The target is a phospholipid-binding protein of the PBP family from Rhodanobacteraceae.

Target sequence: MRTLLSTLFFVAAAVSAQAADFKLAVDAGADGGFAQRFTYDGFGCTGQNLAPALHWEGVPAKARSLALTVYDPDAPTGSGWWHWVVLDLPAASTGLPQGGALPAGAFALRNDFGDTHWGGPCPPQGDKPHRYVFTVHALDVPDLGLPADASPAKAGFMIRQHTVGTAQVTLRYGR

Starting minibinder sequence: RKRLRELFLKLRDKVQNGDPSVEEVEELLDQMIEAAGEDEGKLQMLSKKFLQNFKNGDKKGMNDFFKYMDRFFAQ

Predicted structure:
Amino acid sequence: MRTLLSTLFFVAAAVSAQAADFKLAVDAGADGGFAQRFTYDGFGCTGQNLAPALHWEGVPAKARSLALTVYDPDAPTGSGWWHWVVLDLPAASTGLPQGGALPAGAFALRNDFGDTHWGGPCPPQGDKPHRYVFTVHALDVPDLGLPADASPAKAGFMIRQHTVGTAQVTLRYGR
Amino acid sequence: RKRLRELFLKLRDKVQNGDPSVEEVEELLDQMIEAAGEDEGKLQMLSKKFLQNFKNGDKKGMNDFFKYMDRFFAQ
Repeated sequence: MRTLLSTLFFVAAAVSAQAADFKLAVDAGADGGFAQRFTYDGFGCTGQNLAPALHWEGVPAKARSLALTVYDPDAPTGSGWWHWVVLDLPAASTGLPQGGALPAGAFALRNDFGDTHWGGPCPPQGDKPHRYVFTVHALDVPDLGLPADASPAKAGFMIRQHTVGTAQVTLRYGR
Repeated sequence: RKRLRELFLKLRDKVQNGDPSVEEVEELLDQMIEAAGEDEGKLQMLSKKFLQNFKNGDKKGMNDFFKYMDRFFAQ
């Protein structure tokens, strides 16, 4: 009588948690561009300066805060044009409403229009359409410790030092 | 900064109270850009839009520039 040797294979099922991709959507009322209501309301531009709604998801688990930047690299200034810089967004946040209301603790820097809110597109007439680069930066700090009068360029430098992920959408506008 | 303000006041006076040519406005804007120092880039962008508004007779667009410059000098 021969005893059958049963080999027990233990298969350790590694549950792989798939991190969602960090994604941004911008509801600016036009495919790849802006409806006029989201464009600037000065300097010869005739929009309503309404902040577009934003939605993001898949924020990296390491994130402790977010920053939002809206930047035109095509402005002929040597330093582009900063349309919106929002700091100290909660890492758990998932977007901003149309009109740009900010959650508690978040604030906007003074943009290149001199405003502390969304500044819509207003490129010179006849230019090739400018790029408007929306970036949500996931940061490994709970805040950047920047004062409200910090420049957008200084904020961009500090953001880069603390970024653990980004989500980006580029829209275009010309007039 | 003092030179930039002088040029700005001259531009505003000519536009509001005179009949400057496009070339006169361009020359003043170019001088303002050269006087702007570290703000040269921003003023380049704003001056391009101002010149377009001047050519188009867009008084509100020009006044938005004047308000921007007033705020700049109040800092």

All structures and effects on binding described here come from computed models of the complex, not from measurements.

## Design 1: a larger aromatic ring

Y68->W, in helix 4 of the binder, has a positive predicted effect relative to the starting design. Both rings rest against target F43 and F113, but tryptophan also forms a hydrogen bond to the backbone of target D112. This bond may account for the gain by anchoring the ring beside its aromatic partners. The design becomes the reference, on which further mutations are made and judged.

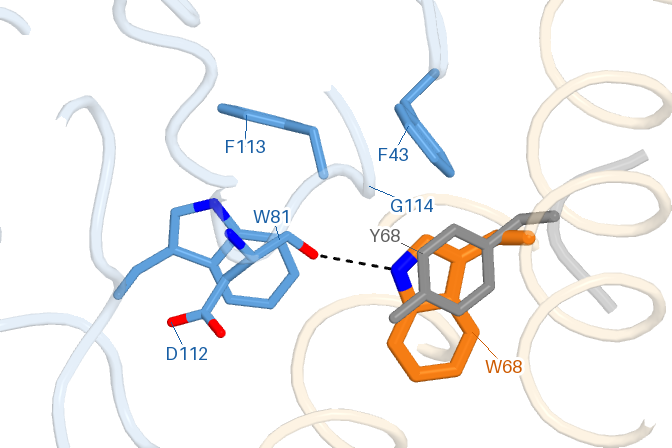
Y68->W beside target F43, D112 and F113, with the old side chain in gray, the new one in orange and target residues in blue. Dashes in these pictures mark polar contacts in a single prediction; some don't hold up in repeat predictions, and the text doesn't count them.

## Design 2: lysine to glutamine

For K49->Q in helix 3, the predicted effect is positive. The lysine lies against target F43 and P124 and hydrogen-bonds to the backbone of C122. Glutamine keeps only the hydrogen bond, and binder Q52 loses its bond to the backbone of target Q125. Lost contacts do not explain a gain, but removing a charge from largely nonpolar surroundings might. Q49 is carried forward.

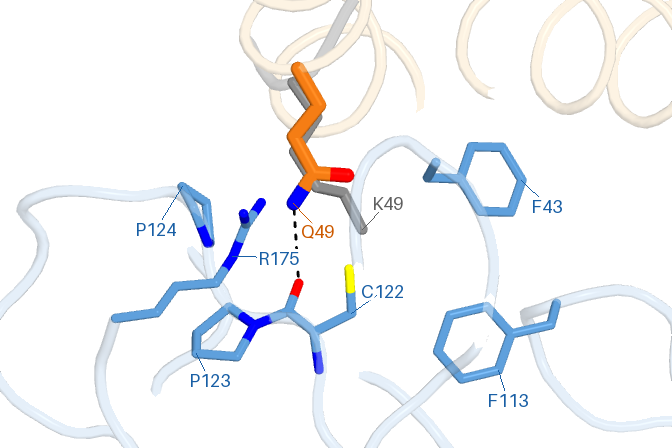
K49->Q near target F43, C122 and P124.

## Design 3: lysine to asparagine

The predicted effect of K60->N in helix 4 is negative. Lysine only grazes target D41 and G42, and asparagine makes no lasting contact. Binder K42 and Q52 gain hydrogen bonds to the target backbone, so the contacts give no clear reason for the decline. A longer-range attraction between the lysine and acidic D41 may be lost. The reference keeps K60.

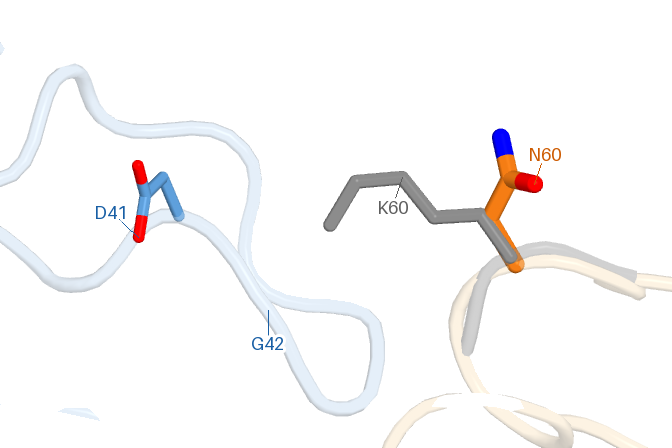
K60->N with target D41 and G42.

## Design 4: methionine and leucine

L46->M/Q49->L, both in helix 3, has a strongly positive predicted effect. Methionine retains the old leucine's contacts with target F43 and W81 and also reaches F113. At binder position 49, leucine trades the backbone hydrogen bond for packing against target C122 and P124. Elsewhere, binder Q52 recovers its bond to target Q125, while binder K42 and M45 lose contact with target T77.

A better nonpolar fit is the likely cause, since flexible methionine can adapt to a cluster of aromatic rings and leucine suits a proline surface. This comparison cannot divide the credit between the mutations. Both enter the reference.

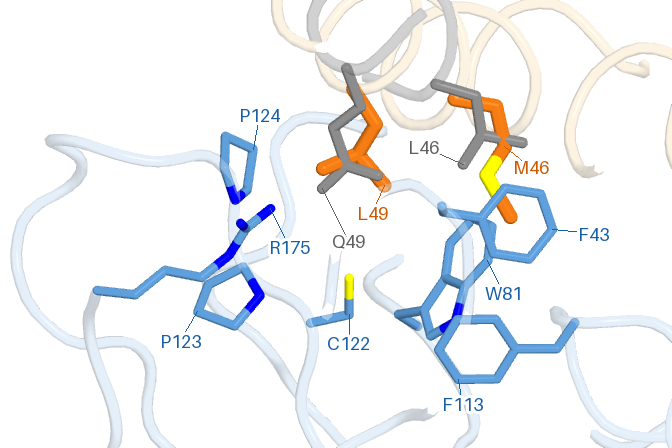
L46->M/Q49->L among target F43, W81, F113, C122 and P124.

## Design 5: an amide becomes an acid

N56->D in helix 3 is predicted to be neutral. Either side chain merely brushes target Q125, so the added charge appears to have little to interact with. The reference is unchanged.

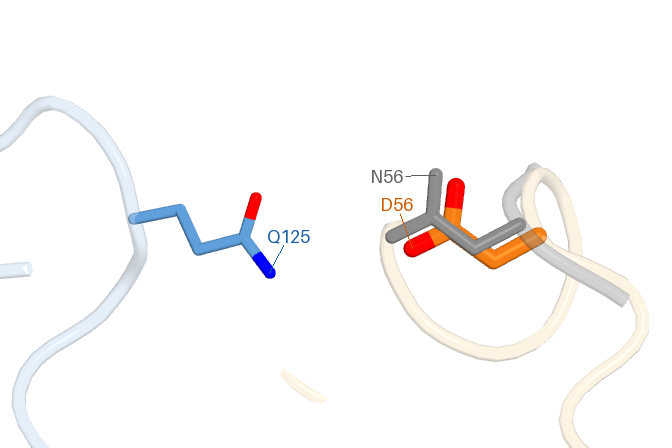
N56->D next to target Q125.

## Design 6: an added hydroxyl

F72->Y in helix 4 has no appreciable predicted effect. Neither ring is in steady contact with the target, and the new hydroxyl finds no partner there. F72 stays.

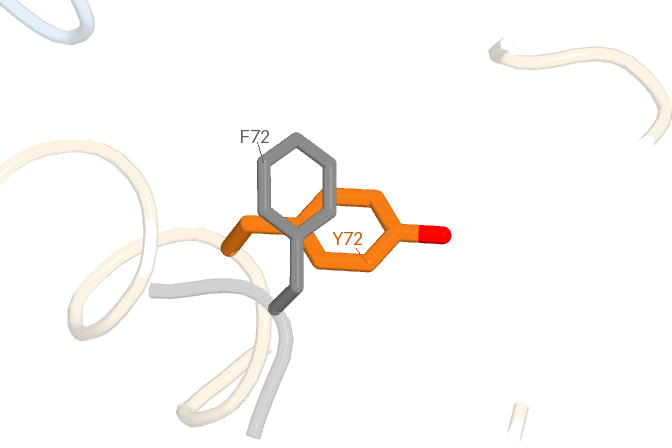
F72->Y, with no target residue near enough to show.

## Design 7: leucine to lysine

With L49->K, the predicted effect is strongly negative. Lysine still touches target P124, but replaces leucine's packing against C122 with a backbone hydrogen bond. Binder M46 also loses target F113. New contacts of binder K42 and M45 with target T77, and of binder W68 with target W81, do not compensate.

This single mutation shows that position 49 matters in its own right. Lysine has now fared worse than both glutamine and leucine, suggesting that one hydrogen bond cannot repay the cost of partly burying a charge here. The reference retains L49.

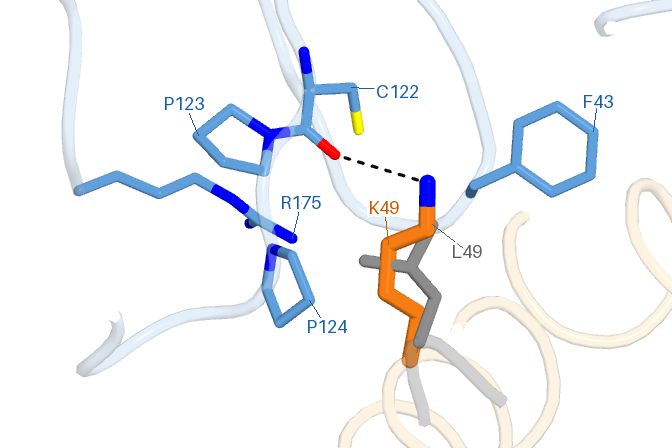
L49->K beside target F43, C122 and P124.

## Design 8: two changes of charge

Together, E26->R/N56->D have a neutral predicted effect. Binder position 26, in helix 2, does not engage the target with either charge, and position 56 again only skims target Q125. Neither mutation is kept.

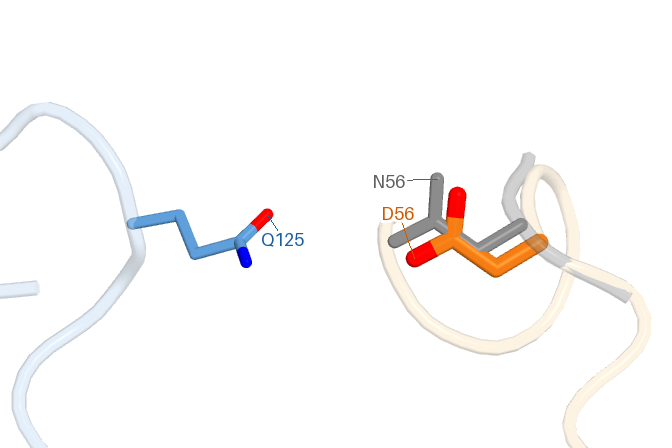
The N56->D mutation of this pair, near target Q125.

## Design 9: tryptophan to tyrosine

The reversal W68->Y leaves the prediction essentially unchanged. In this background, tyrosine matches tryptophan both in packing against target F43 and F113 and in bonding to the backbone of D112. The tyrosine replaced in design 1 lacks that bond, so the interaction may matter more than which ring supplies it. W68 remains in the reference.

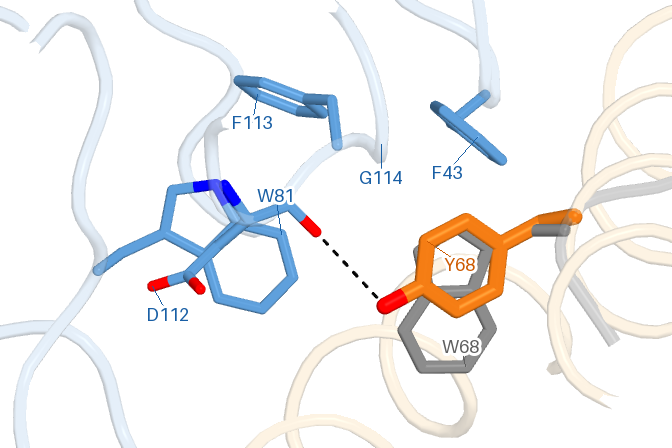
W68->Y with target F43, D112 and F113.

## Design 10: a conservative pair

The predicted effect of F66->Y/D70->E is negligible. Although helix 4 contributes to the interface, these two of its positions make no stable target contact before or after mutation. The pair is set aside.

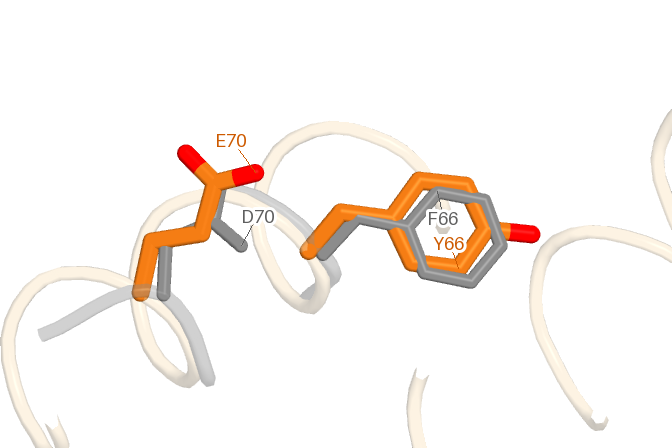
F66->Y/D70->E, with no target residue within drawing distance.

## Design 11: glycine to histidine

G41->H in helix 3 comes out neutral in the prediction. Glycine lightly touches target P76 and T77, whereas histidine leans on target S79. Contact with one small polar residue apparently adds little, and G41 is retained.

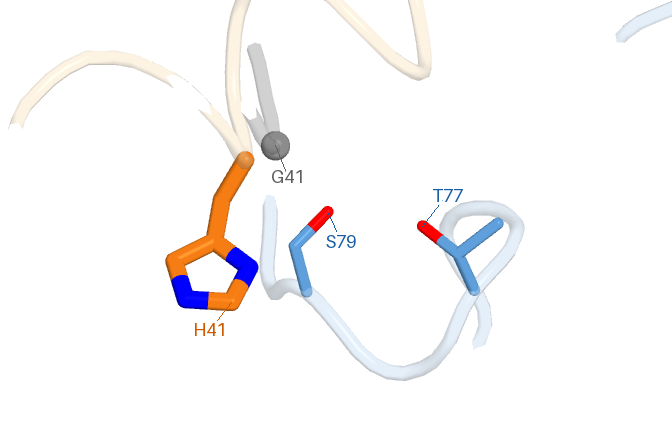
G41->H near target T77 and S79.

## Design 12: lysine to arginine

For K42->R in helix 3, the predicted effect is neutral. Both residues lie against target W81 and D112 and form a salt bridge with D112. Arginine adds a hydrogen bond to target S79 without evident benefit, perhaps because water satisfies those groups about as well. The reference keeps K42.

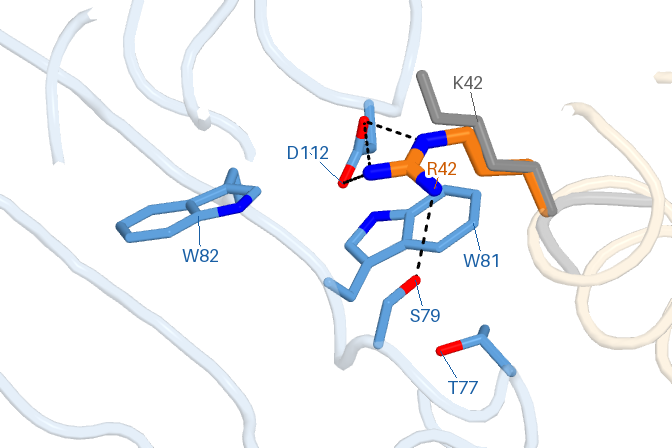
K42->R beside target S79, W81 and D112.

## Design 13: two rings in helix 3

M46->Y/K48->H has a large negative predicted effect. Tyrosine keeps methionine's contacts with target F43, W81 and F113 and gains a hydrogen bond to the backbone of D112. Binder W68, however, loses its own bond to that backbone and its contact with F113. Histidine at binder position 48 still meets target P124 but lacks the salt bridge to D127.

The rigid tyrosine may crowd W68, and the missing ion pair may weaken predicted binding further. Neither mutation is tested alone, so their shares are unknown. Both are discarded.

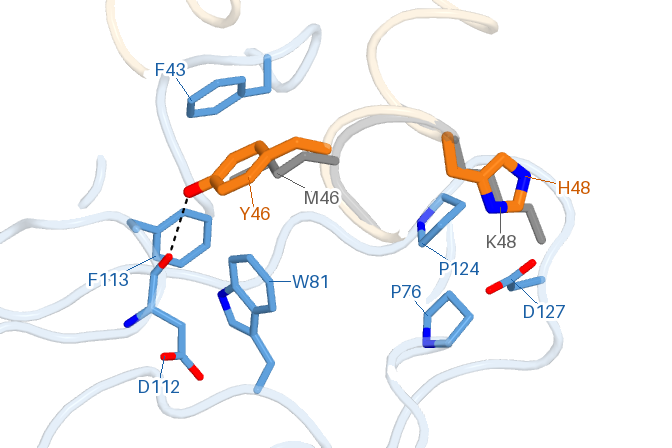
M46->Y/K48->H among target F43, W81, D112, F113, P124 and D127.

## Design 14: an acid in helix 1

Q16->E makes no notable predicted difference. This binder position has no persistent target contact as either amide or acid, and the reference stands.

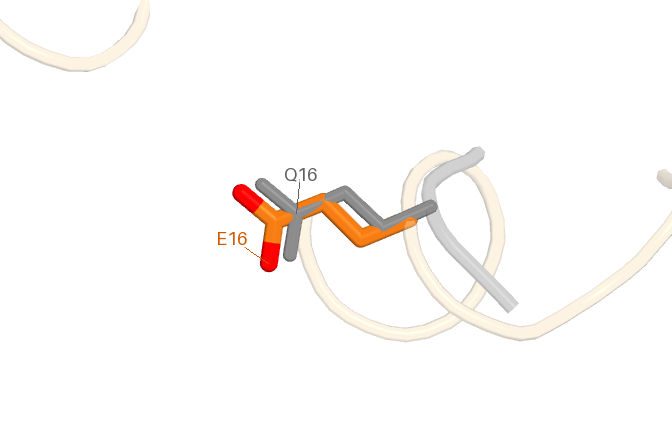
Q16->E, with no target residue close enough to appear.

## Design 15: aspartate to leucine

D64->L in helix 4 gives a negative predicted effect. Both residues sit against target G42 and F43, but leucine loses the hydrogen bond to the F43 backbone. The decline comes despite new packing of binder L49 and N53 against target F43, and of binder W68 against target W81. A plausible reason is that leucine covers a polar backbone group without offering it a partner. D64 is retained.

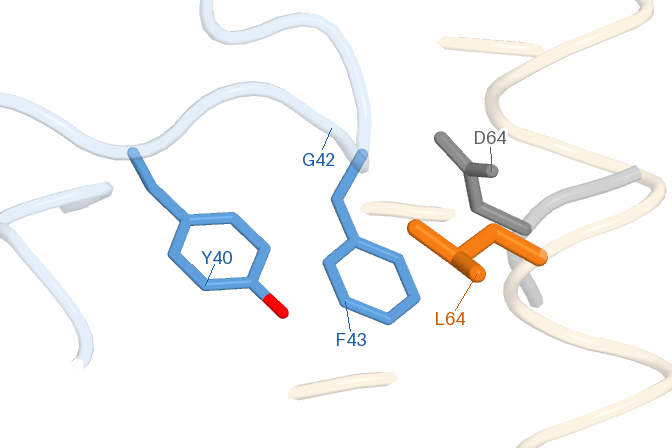
D64->L with target Y40, G42 and F43.

## Design 16: a charge reversal and a hydroxyl

The predicted effect of K55->E/F66->Y is neutral. Neither binder position, in helices 3 and 4 respectively, holds a contact with the target in either form. The mutations are not adopted.

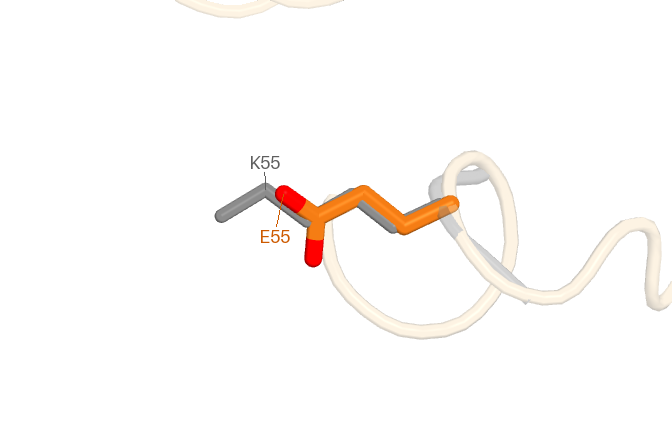
The K55->E mutation of this pair, with no target residue in range.

## The resulting binder

Design 4 is the best overall. It differs from the start by L46->M/K49->L/Y68->W, with a strongly positive combined predicted effect and a confidently modelled interface.

Final sequence: RKRLRELFLKLRDKVQNGDPSVEEVEELLDQMIEAAGEDEGKLQMMSKLFLQNFKNGDKKGMNDFFKWMDRFFAQ

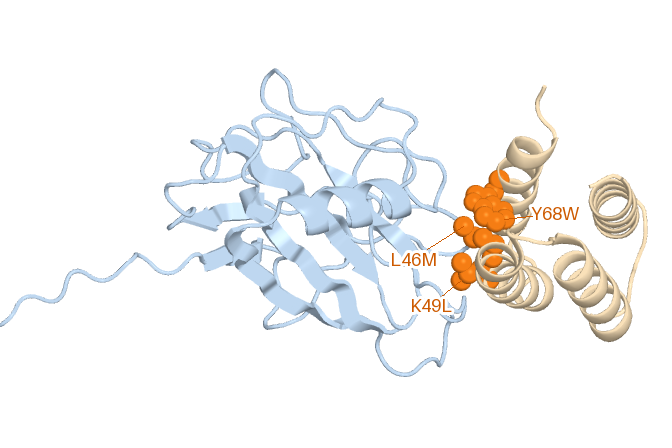
The final complex, with the target in pale blue, the binder in pale orange and the side chains that differ from the start as orange spheres.

The predictions favor a binder whose helices 3 and 4 cover two neighboring nonpolar patches on a site made mostly of loops. The target's aromatic group of F43, W81 and F113 is served by a flexible methionine at binder position 46. Beside it, position 68 suits tryptophan or tyrosine, apparently best when the ring also bonds to the backbone of target D112. At target C122 and P124, the models favor leucine at binder position 49, while binder M45 spans target P76, W81 and P124.

Polar contacts surround this core. Binder position 42 accepts lysine or arginine opposite target D112, and binder K48 pairs with target D127. Near the target loop from D41 to F43, the predictions favor keeping binder K60 and the hydrogen-bonding D64. Binder Q52, N53 and R71 bond to the target backbone at Q125, F43 and F113 respectively, though they, like M45, are untested by mutation.

The changes to avoid in the binder, according to the models, are lysine at 49, asparagine at 60, leucine at 64, and tyrosine at 46 combined with histidine at 48. The mutations tried away from the interface offer no predicted gain.